# Nanobody design against a Pontibacillus MoaD/ThiS family protein

The target is a MoaD/ThiS family protein from Pontibacillus, possibly a single domain of it. Its binding site is a largely hydrophobic patch of strands bordered by more polar loops.

Target sequence: MVKVLLLAQFQEAAGRESVEMEAGGQTVAHVKSTLKENYNVLDLDHAQVTVNDEYKDMDTELSDGDTVAFIPPQS

Starting nanobody: EVQLLESGGGLVQAGDSLRLSCAASGRTFSINTMGWFRQAPGKEREFVAAILLRSGYTYYADSVKGRFTISRDNAKNTVYLQMNSLKPEDTAIYYCAASRRVLTESPYDENKYDYWGQGTQVTVSS

Backbone model:
């Protein structure tokens, strides 16, 4: 299981602060696609992403127990 | 190594404002979160505010929300704490802290911060 933190407008769009999903062995891009499909979270293409408190890119591979955060871009 | 230097503390009356500054020097490219903690006499150190340096996203303790504002100037490697509507219970030593991590989930946990300043005294009289 991977924990996905949603900040600011992403949290409001999803109606929750976090989501758990089975994404071990998948990439951050897979998590992004799942959020778009299942939670109607918009504007994820420009979000900053962290995995376990470090900035990472979309092709980063995830493991069970990882925490992914999507941080809105600066306005 | 990163060094943190606080400034701006002092003695003020209730209702007044103060602005604290924390200048980071050294390997500043390695820090991603900066925050403020405070410790009143006889009490444990408590979280006040934090900012994610790259995004500008902020966090506040409930006791200061709406009165305090954390901000940053990345060009100067400096964060600020604007403290408005000060109360006697805000009297404390205020510490600047920095983390190499992007603390999205646990910015309030002092054990997540790698570097600490020496602190600056803020005294709010009635």
């Amino acid at each position: 299981m991977v924990k996905v933190l949603l900040l600011a407008q992403f949290q409001e769009a999803a109606g929750r602060e976090s989501v758990e999903m089975e994404a071990g062995g998948q990439t951050v891009a897979h998590v992004k696609s799942t959020l778009k499909e299942n939670y109607n979270v918009l504007d994820l293409d420009h979000a900053q992403v962290t995995v376990n408190d470090e900035y990472k890119d979309m092709d980063t591979e995830l493991s069970d127990g990882d925490t992914v955060a999507f941080i809105p871009p600066q306005s | 190594e990163v060094q943190l230097l606080e400034s701006g503390g002092g003695l003020v009356q209730a209702g007044d404002s103060l602005r604290l500054s924390c200048a980071a020097s050294g390997r500043t490219f390695s820090i991603n979160t900066m925050g403020w903690f405070r410790q009143a006499p006889g009490k444990e150190r408590e979280f006040v505010a934090a900012i994610l340096l790259r995004s500008g996203y902020t966090y506040y303790a409930d006791s200061v929300k709406g009165r305090f504002t954390i901000s940053r100037d990345n060009a100067k490697n400096t964060v600020y704490l604007q403290m408005n509507s000060l109360k006697p219970e805000d009297t404390a030593i205020y510490y600047c802290a920095a983390s190499r991590r992007v603390l999205t989930e646990s910015p309030y946990d002092e054990n997540k911060y790698d570097y600490w300043g020496q602190g600056t005294q803020v005294t709010v009289s009635s």

Numbering is sequential along each chain and follows no antibody scheme. All structures and binding outcomes here are computed rather than measured.

At the start, the binder's CDR2 lies against target Leu7, Ala8, Gln48 and Tyr55. CDR3 covers target Leu5, Ala69 and Ile71 and pairs backbones with target Asp53. Each round makes replacements in the incumbent, the best design so far.

## CDR2 and the target's Gln48 and Tyr55

Round 1 makes S55Q and Y59Q, and this form of the binder is predicted to grip the target far more tightly. Binder Ser55 makes a backbone hydrogen bond to target Gln74, whereas the longer glutamine hydrogen-bonds to target Gln48 and Tyr55 and rests against both and Ile71. Binder position 59 loses a faint touch on target Leu7, and binder Tyr57 leaves target Ala8. Both replacements are kept, with their separate contributions unknown.

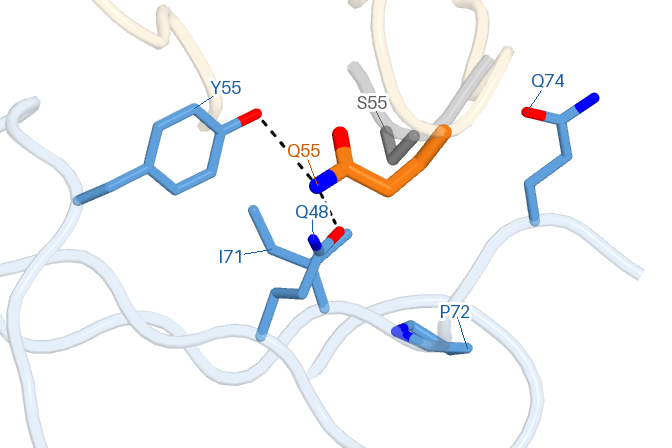
S55Q, with the old side chain in gray, the new one in orange, and target Gln48, Tyr55, Ile71 and Gln74 in blue. Here and below, any dashes link polar atoms that lie close in one sampled model; some don't hold up in repeat predictions, and the text doesn't count them.

## CDR2 and CDR3 across the strands and the Asp53 loop

In round 2, the L52I, L103V and T104F variant's affinity is estimated to be lower than the incumbent's. Binder Phe104 covers the same target residues as threonine (Leu7, Ala69 and Ile71), so its bulk finds no new partner. Binder Ile52 loses leucine's contact with target Ile71, and binder Val103 makes no lasting contact.

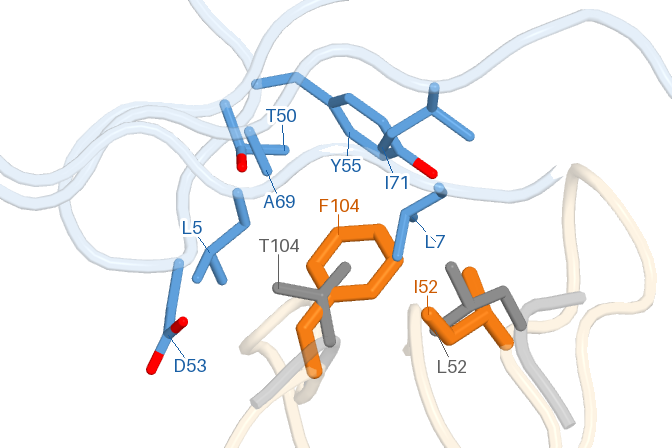
T104F and L52I beside target Leu7, Tyr55, Ala69 and Ile71.

Round 3 sets Y57W, R101W and V102F against the incumbent: a large predicted advantage to the incumbent. The original residues supply packing on target Leu7, a salt bridge to target Asp53 and a fit against target Thr50 and Tyr55. Three large aromatics may be too much for this surface, but the variant cannot be placed reliably.

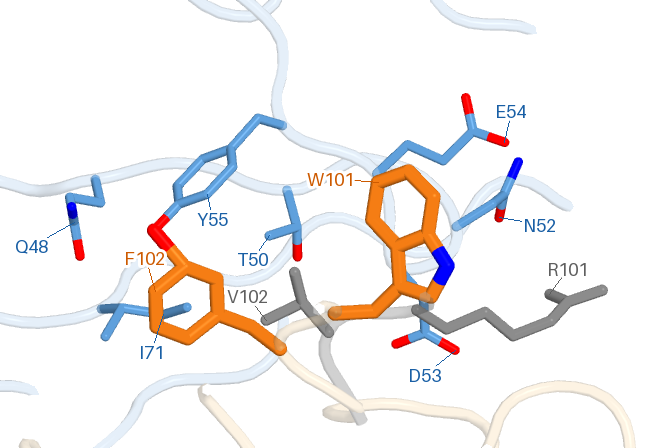
V102F and R101W near target Thr50, Asp53, Glu54 and Tyr55.

Predicted affinity after round 4's Y57V, Q59W and V102A is improved. Binder Ala102 gives up valine's packing on target Thr50 and Asp53 but keeps the backbone pairing and the contact with target Tyr55. Binder Thr104 gains hydrogen bonds to target Asp53, perhaps because a smaller neighbour lets the loop settle. Binder position 57 shifts from target Leu7 to Ala8, and binder Trp59 only grazes Leu7. All three replacements carry forward.

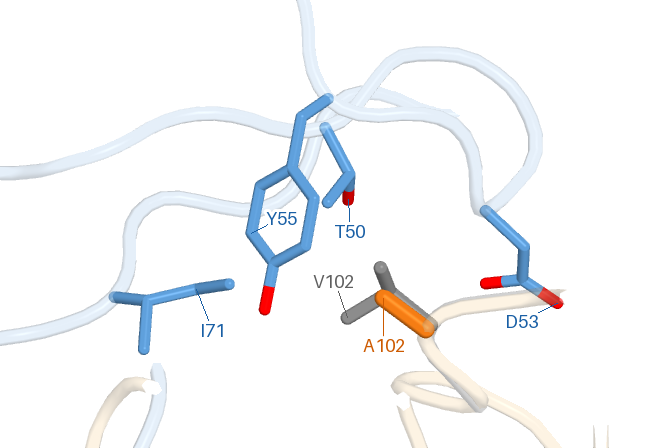
V102A with target Thr50, Asp53, Tyr55 and Ile71.

The R101Y and E105W form of round 5 is expected to grip far less tightly. Binder Tyr101 still lies against target Asp53 and adds target Glu54, but offers these acids no positive charge. Binder Trp105 rests on target Lys3 and Leu5 without glutamate's salt bridge to Lys3. Lost charge pairing or added bulk could be responsible.

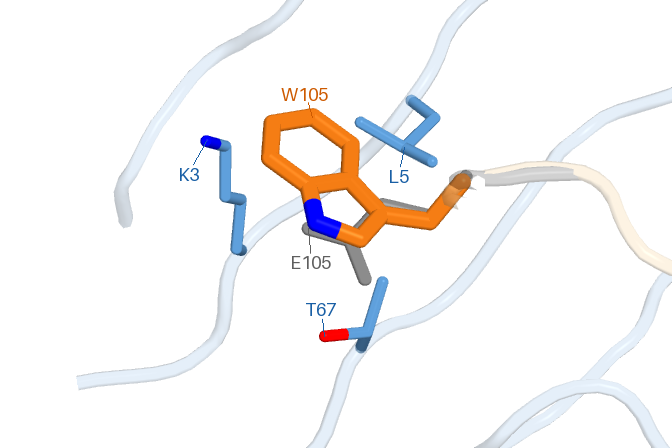
E105W beside target Lys3, Leu5 and Thr67.

In round 6, the V57Y and E105L variant's affinity is estimated to fall far below the incumbent's. Binder Tyr57 meets target Ala8 as valine does. Binder Leu105 keeps target Leu5 but loses the salt bridge and gains nothing in exchange, while binder Gln55 stops packing against target Tyr55.

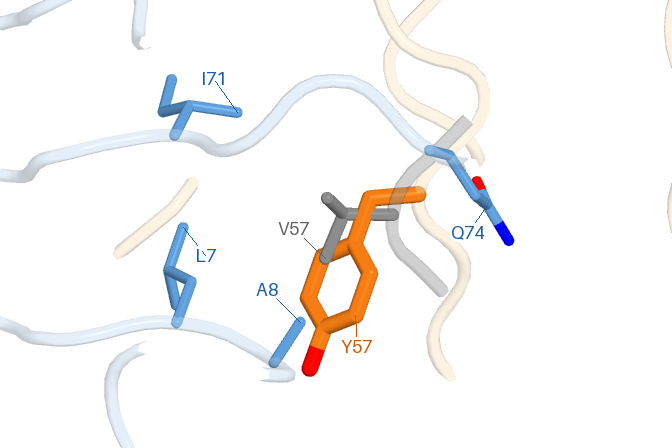
V57Y near target Leu7, Ala8, Ile71 and Gln74.

Round 7 compares L52I and T104V with the incumbent: predicted advantage to the incumbent. Valine resembles threonine in shape but has no hydroxyl, and binder position 104 loses its side-chain hydrogen bond to target Asp53 and its contact with target Ala69. Binder Ile52 again leaves target Ile71, and binder Glu105 moves close to the like-charged target Asp53.

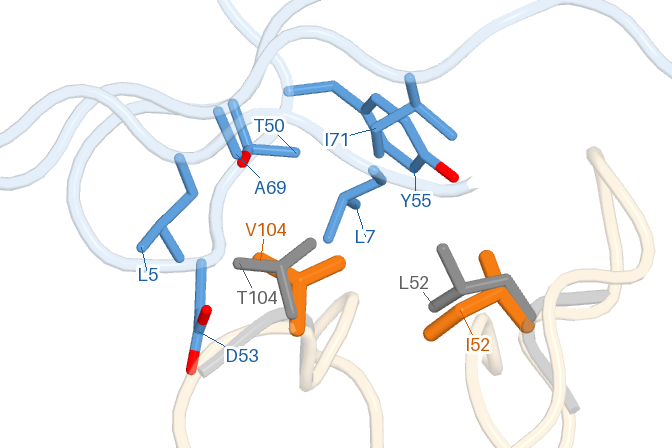
T104V and L52I among target Leu7, Asp53, Ala69 and Ile71.

## The loops around target Tyr55 and Ile71

Modelled affinity after round 8's L52I and R54K is reduced. Binder Lys54 preserves arginine's charge and its contact with target Tyr55. Binder Ile52 trades packing on target Ile71 for a glancing touch on Tyr55, which suggests that branching nearer the backbone fits poorly here.

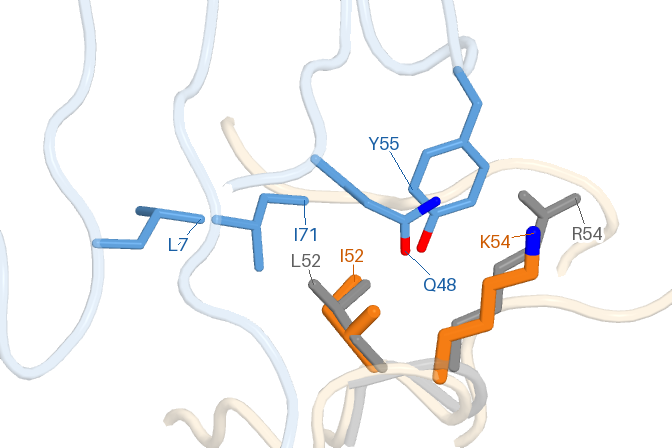
R54K and L52I with target Gln48, Tyr55 and Ile71.

Round 9's N32F, L52I and L103K form is predicted to hold the target far more weakly. In the incumbent, Asn32 of CDR1 leans on target Tyr55, while binder Leu52 meets target Ile71 and binder Leu103 brushes target Asp53. The variant has no dependable pose, so contacts cannot apportion the loss.

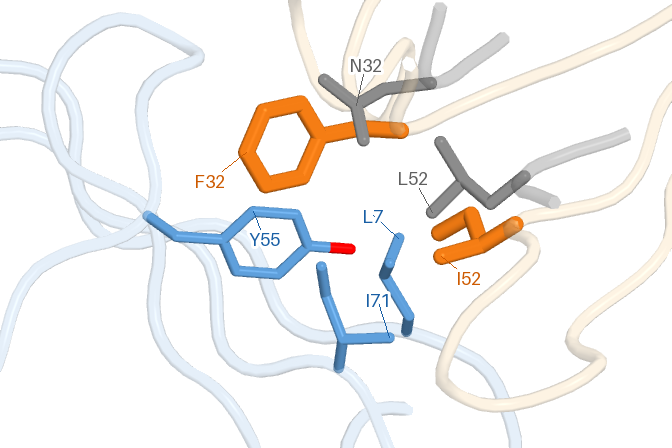
N32F and L52I near target Leu7, Tyr55 and Ile71.

With N32Q, L52K and Q55L in round 10, affinity is estimated to be far lower than the incumbent's. The model finds no trustworthy arrangement. Plausibly, lysine puts a charge against the target's hydrophobic Ile71, while leucine cannot make binder Gln55's hydrogen bonds.

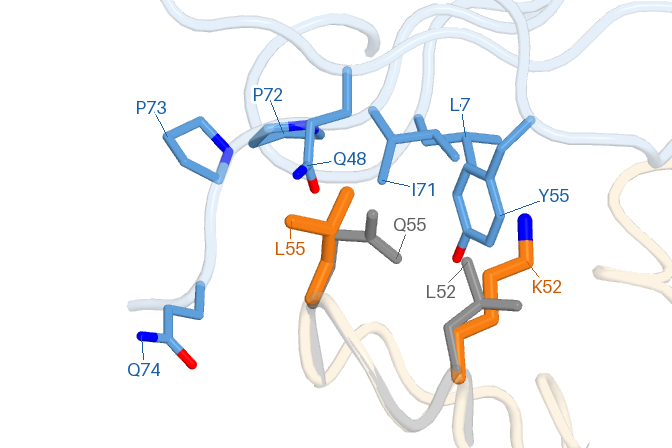
Q55L and L52K, with the variant laid onto the earlier design's pose, near target Gln48, Tyr55 and Ile71.

Round 11 sets the reversions Q55S and A102V against the incumbent: roughly a tie in predicted binding. Binder Ser55 only skims the target. Binder Val102 regains target Thr50, while binder Thr104 loses its hydrogen bonds to target Asp53. The contacts do not readily explain the tie. Because this variant differs from the start only at positions 57 and 59, those replacements may matter more than their sparse contacts imply. The incumbent stays.

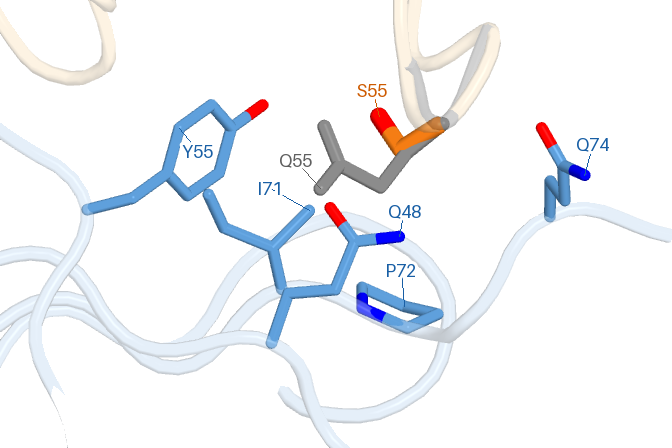
Q55S beside target Gln48, Tyr55, Ile71, Pro72 and Gln74.

## The Asp53 loop and the CDR2 flank

Computed affinity after round 12's R54L and L103P is reduced. Binder position 54 moves from target Tyr55 to Gln48. Binder Pro103 grazes target Asp53 as leucine does, but binder Thr104 loses its hydrogen bonds there, possibly because proline constrains the backbone. A new salt bridge from binder Lys112 to Asp53 appears not to compensate.

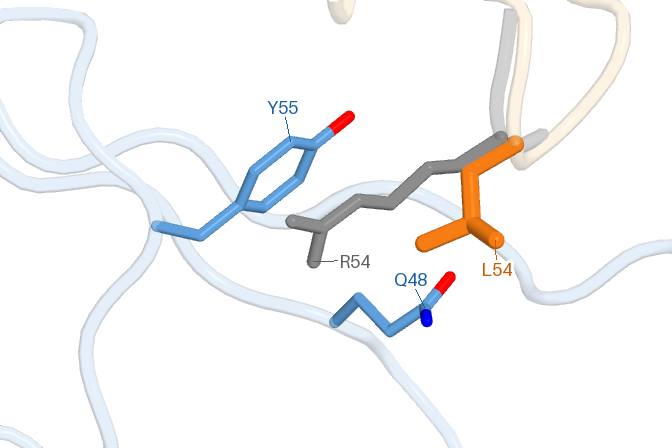
R54L with target Gln48 and Tyr55.

The N32M and L103K form in round 13 is predicted to grip far less tightly. Binder Met32 keeps the contact with target Tyr55, and binder Lys103 turns a faint touch on target Asp53 into a salt bridge. These contacts leave the loss unexplained, though a salt bridge need not repay the cost of stripping water from its charges.

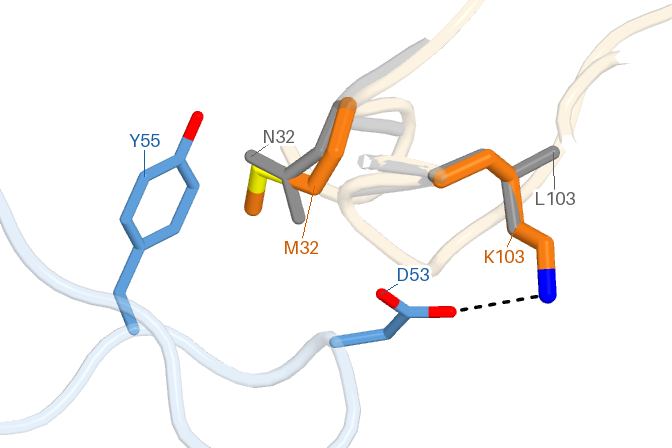
N32M and L103K beside target Asp53 and Tyr55.

In round 14, the L52R and V57M variant's estimated affinity is far below the incumbent's. Binder Leu52 and Val57 sit on the target's nonpolar Ile71 and Ala8, and their successors cannot be placed with confidence. As with lysine, a long, charged side chain probably suits position 52 poorly.

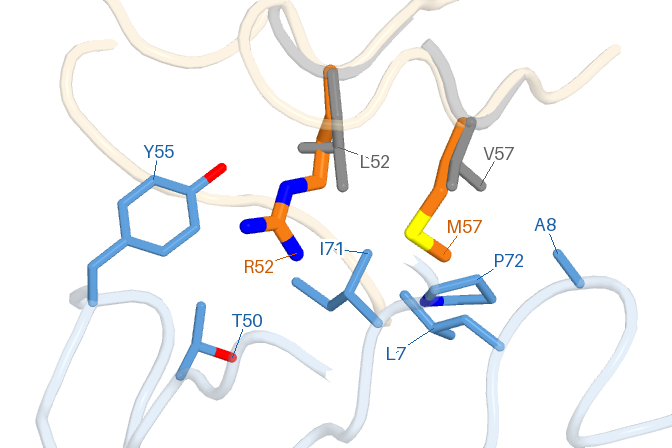
V57M and L52R, with the variant laid onto the earlier design's pose, near target Leu7, Ala8 and Ile71.

Round 15 weighs Q55L and L103H against the incumbent: a large predicted advantage to the incumbent. No reliable pose emerges. Leucine cannot reproduce glutamine's hydrogen bonds to target Gln48 and Tyr55, but serine lacks them too in the round 11 tie. Leucine's hydrophobic bulk, or the histidine in CDR3, may therefore matter more.

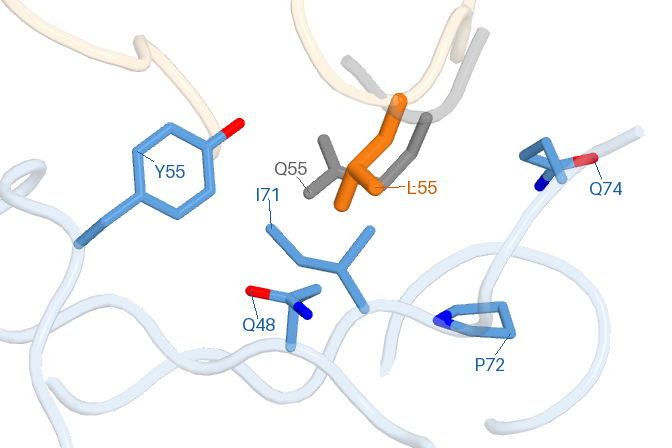
Q55L among target Gln48, Tyr55, Ile71 and Gln74.

Expected affinity after round 16's R101Y and L103K is sharply reduced. Binder position 101 shifts from target Asp53 to target Glu54, and binder Val57 leaves target Ala8. Binder Lys103 again forms a salt bridge with Asp53, so moving the positive charge along CDR3 seems a poor substitute for the original pair.

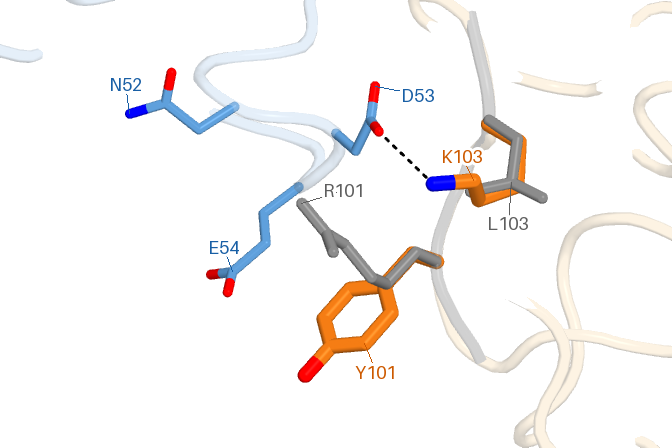
R101Y and L103K with target Asn52, Asp53 and Glu54.

Round 17's R54E and E105M form is predicted to grip more tightly. Binder position 54 exchanges packing on target Tyr55 for a hydrogen bond to target Gln48. Binder Met105 leaves target Lys3 and Leu5 to lie against target Asn52, Asp53 and Thr67, with a backbone hydrogen bond to Asp53. Binder Leu103 and Ser106 also engage that aspartate, while binder Thr104 loses its side-chain bond there and gains target Thr50.

A flexible, uncharged methionine may settle beside the acidic loop in a way that glutamate, leucine and tryptophan do not, although its effect cannot be separated from R54E. Both replacements are kept.

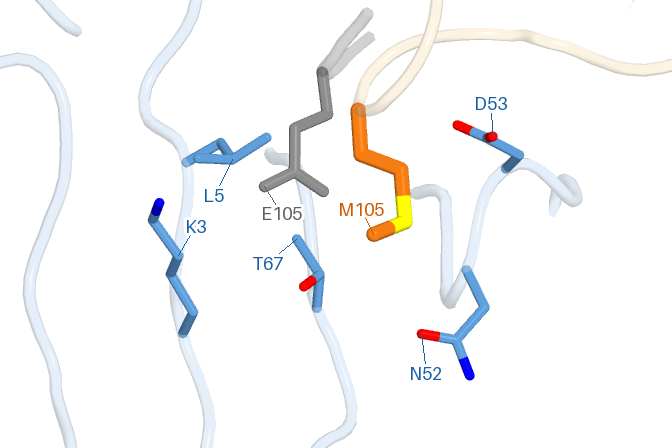
E105M with target Lys3, Leu5, Asn52, Asp53 and Thr67.

## The whole interface

The round 17 design is the best overall, carrying R54E, S55Q, Y57V, Y59W, V102A and E105M. It is predicted to bind far better than the start, and its interface is modelled with confidence.

Final nanobody: EVQLLESGGGLVQAGDSLRLSCAASGRTFSINTMGWFRQAPGKEREFVAAILLEQGVTWYADSVKGRFTISRDNAKNTVYLQMNSLKPEDTAIYYCAASRRALTMSPYDENKYDYWGQGTQVTVSS

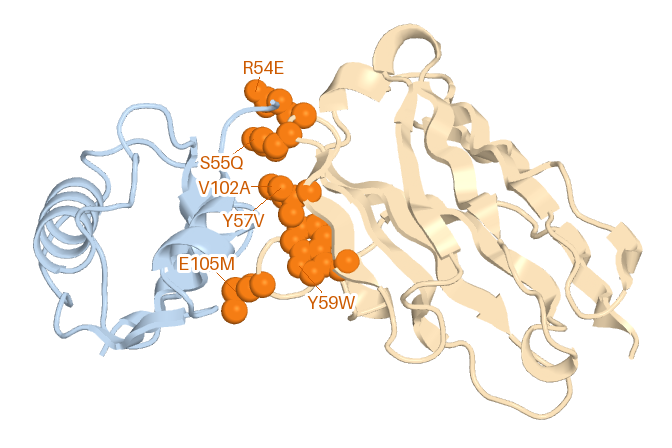
The final complex, with the target in pale blue, the binder in pale orange and side chains that differ from the start as orange spheres.

The predictions favor a CDR3 that holds target Asp53 through packing and hydrogen bonds, several from the backbone. On the binder, this means arginine at 101, alanine or valine at 102, leucine at 103, methionine at 105 and serine at 106. Threonine suits 104, where it covers the hydrophobic strands and hydrogen-bonds to target Thr50.

In the other loops, they favor binder Leu52 against target Ile71, binder Asn32 against target Tyr55, and polar side chains at binder positions 54 and 55 near target Gln48. Binder Val57 and Trp59 accompany the better predictions despite making little contact.

Changes to avoid, all seen only in combinations, are isoleucine or a positive charge at binder position 52, leucine at 55, aromatics at 101, 102, 104 or 105, and the replacements tried for Asn32 and Leu103. An added salt bridge to target Asp53 never coincides with better predicted binding.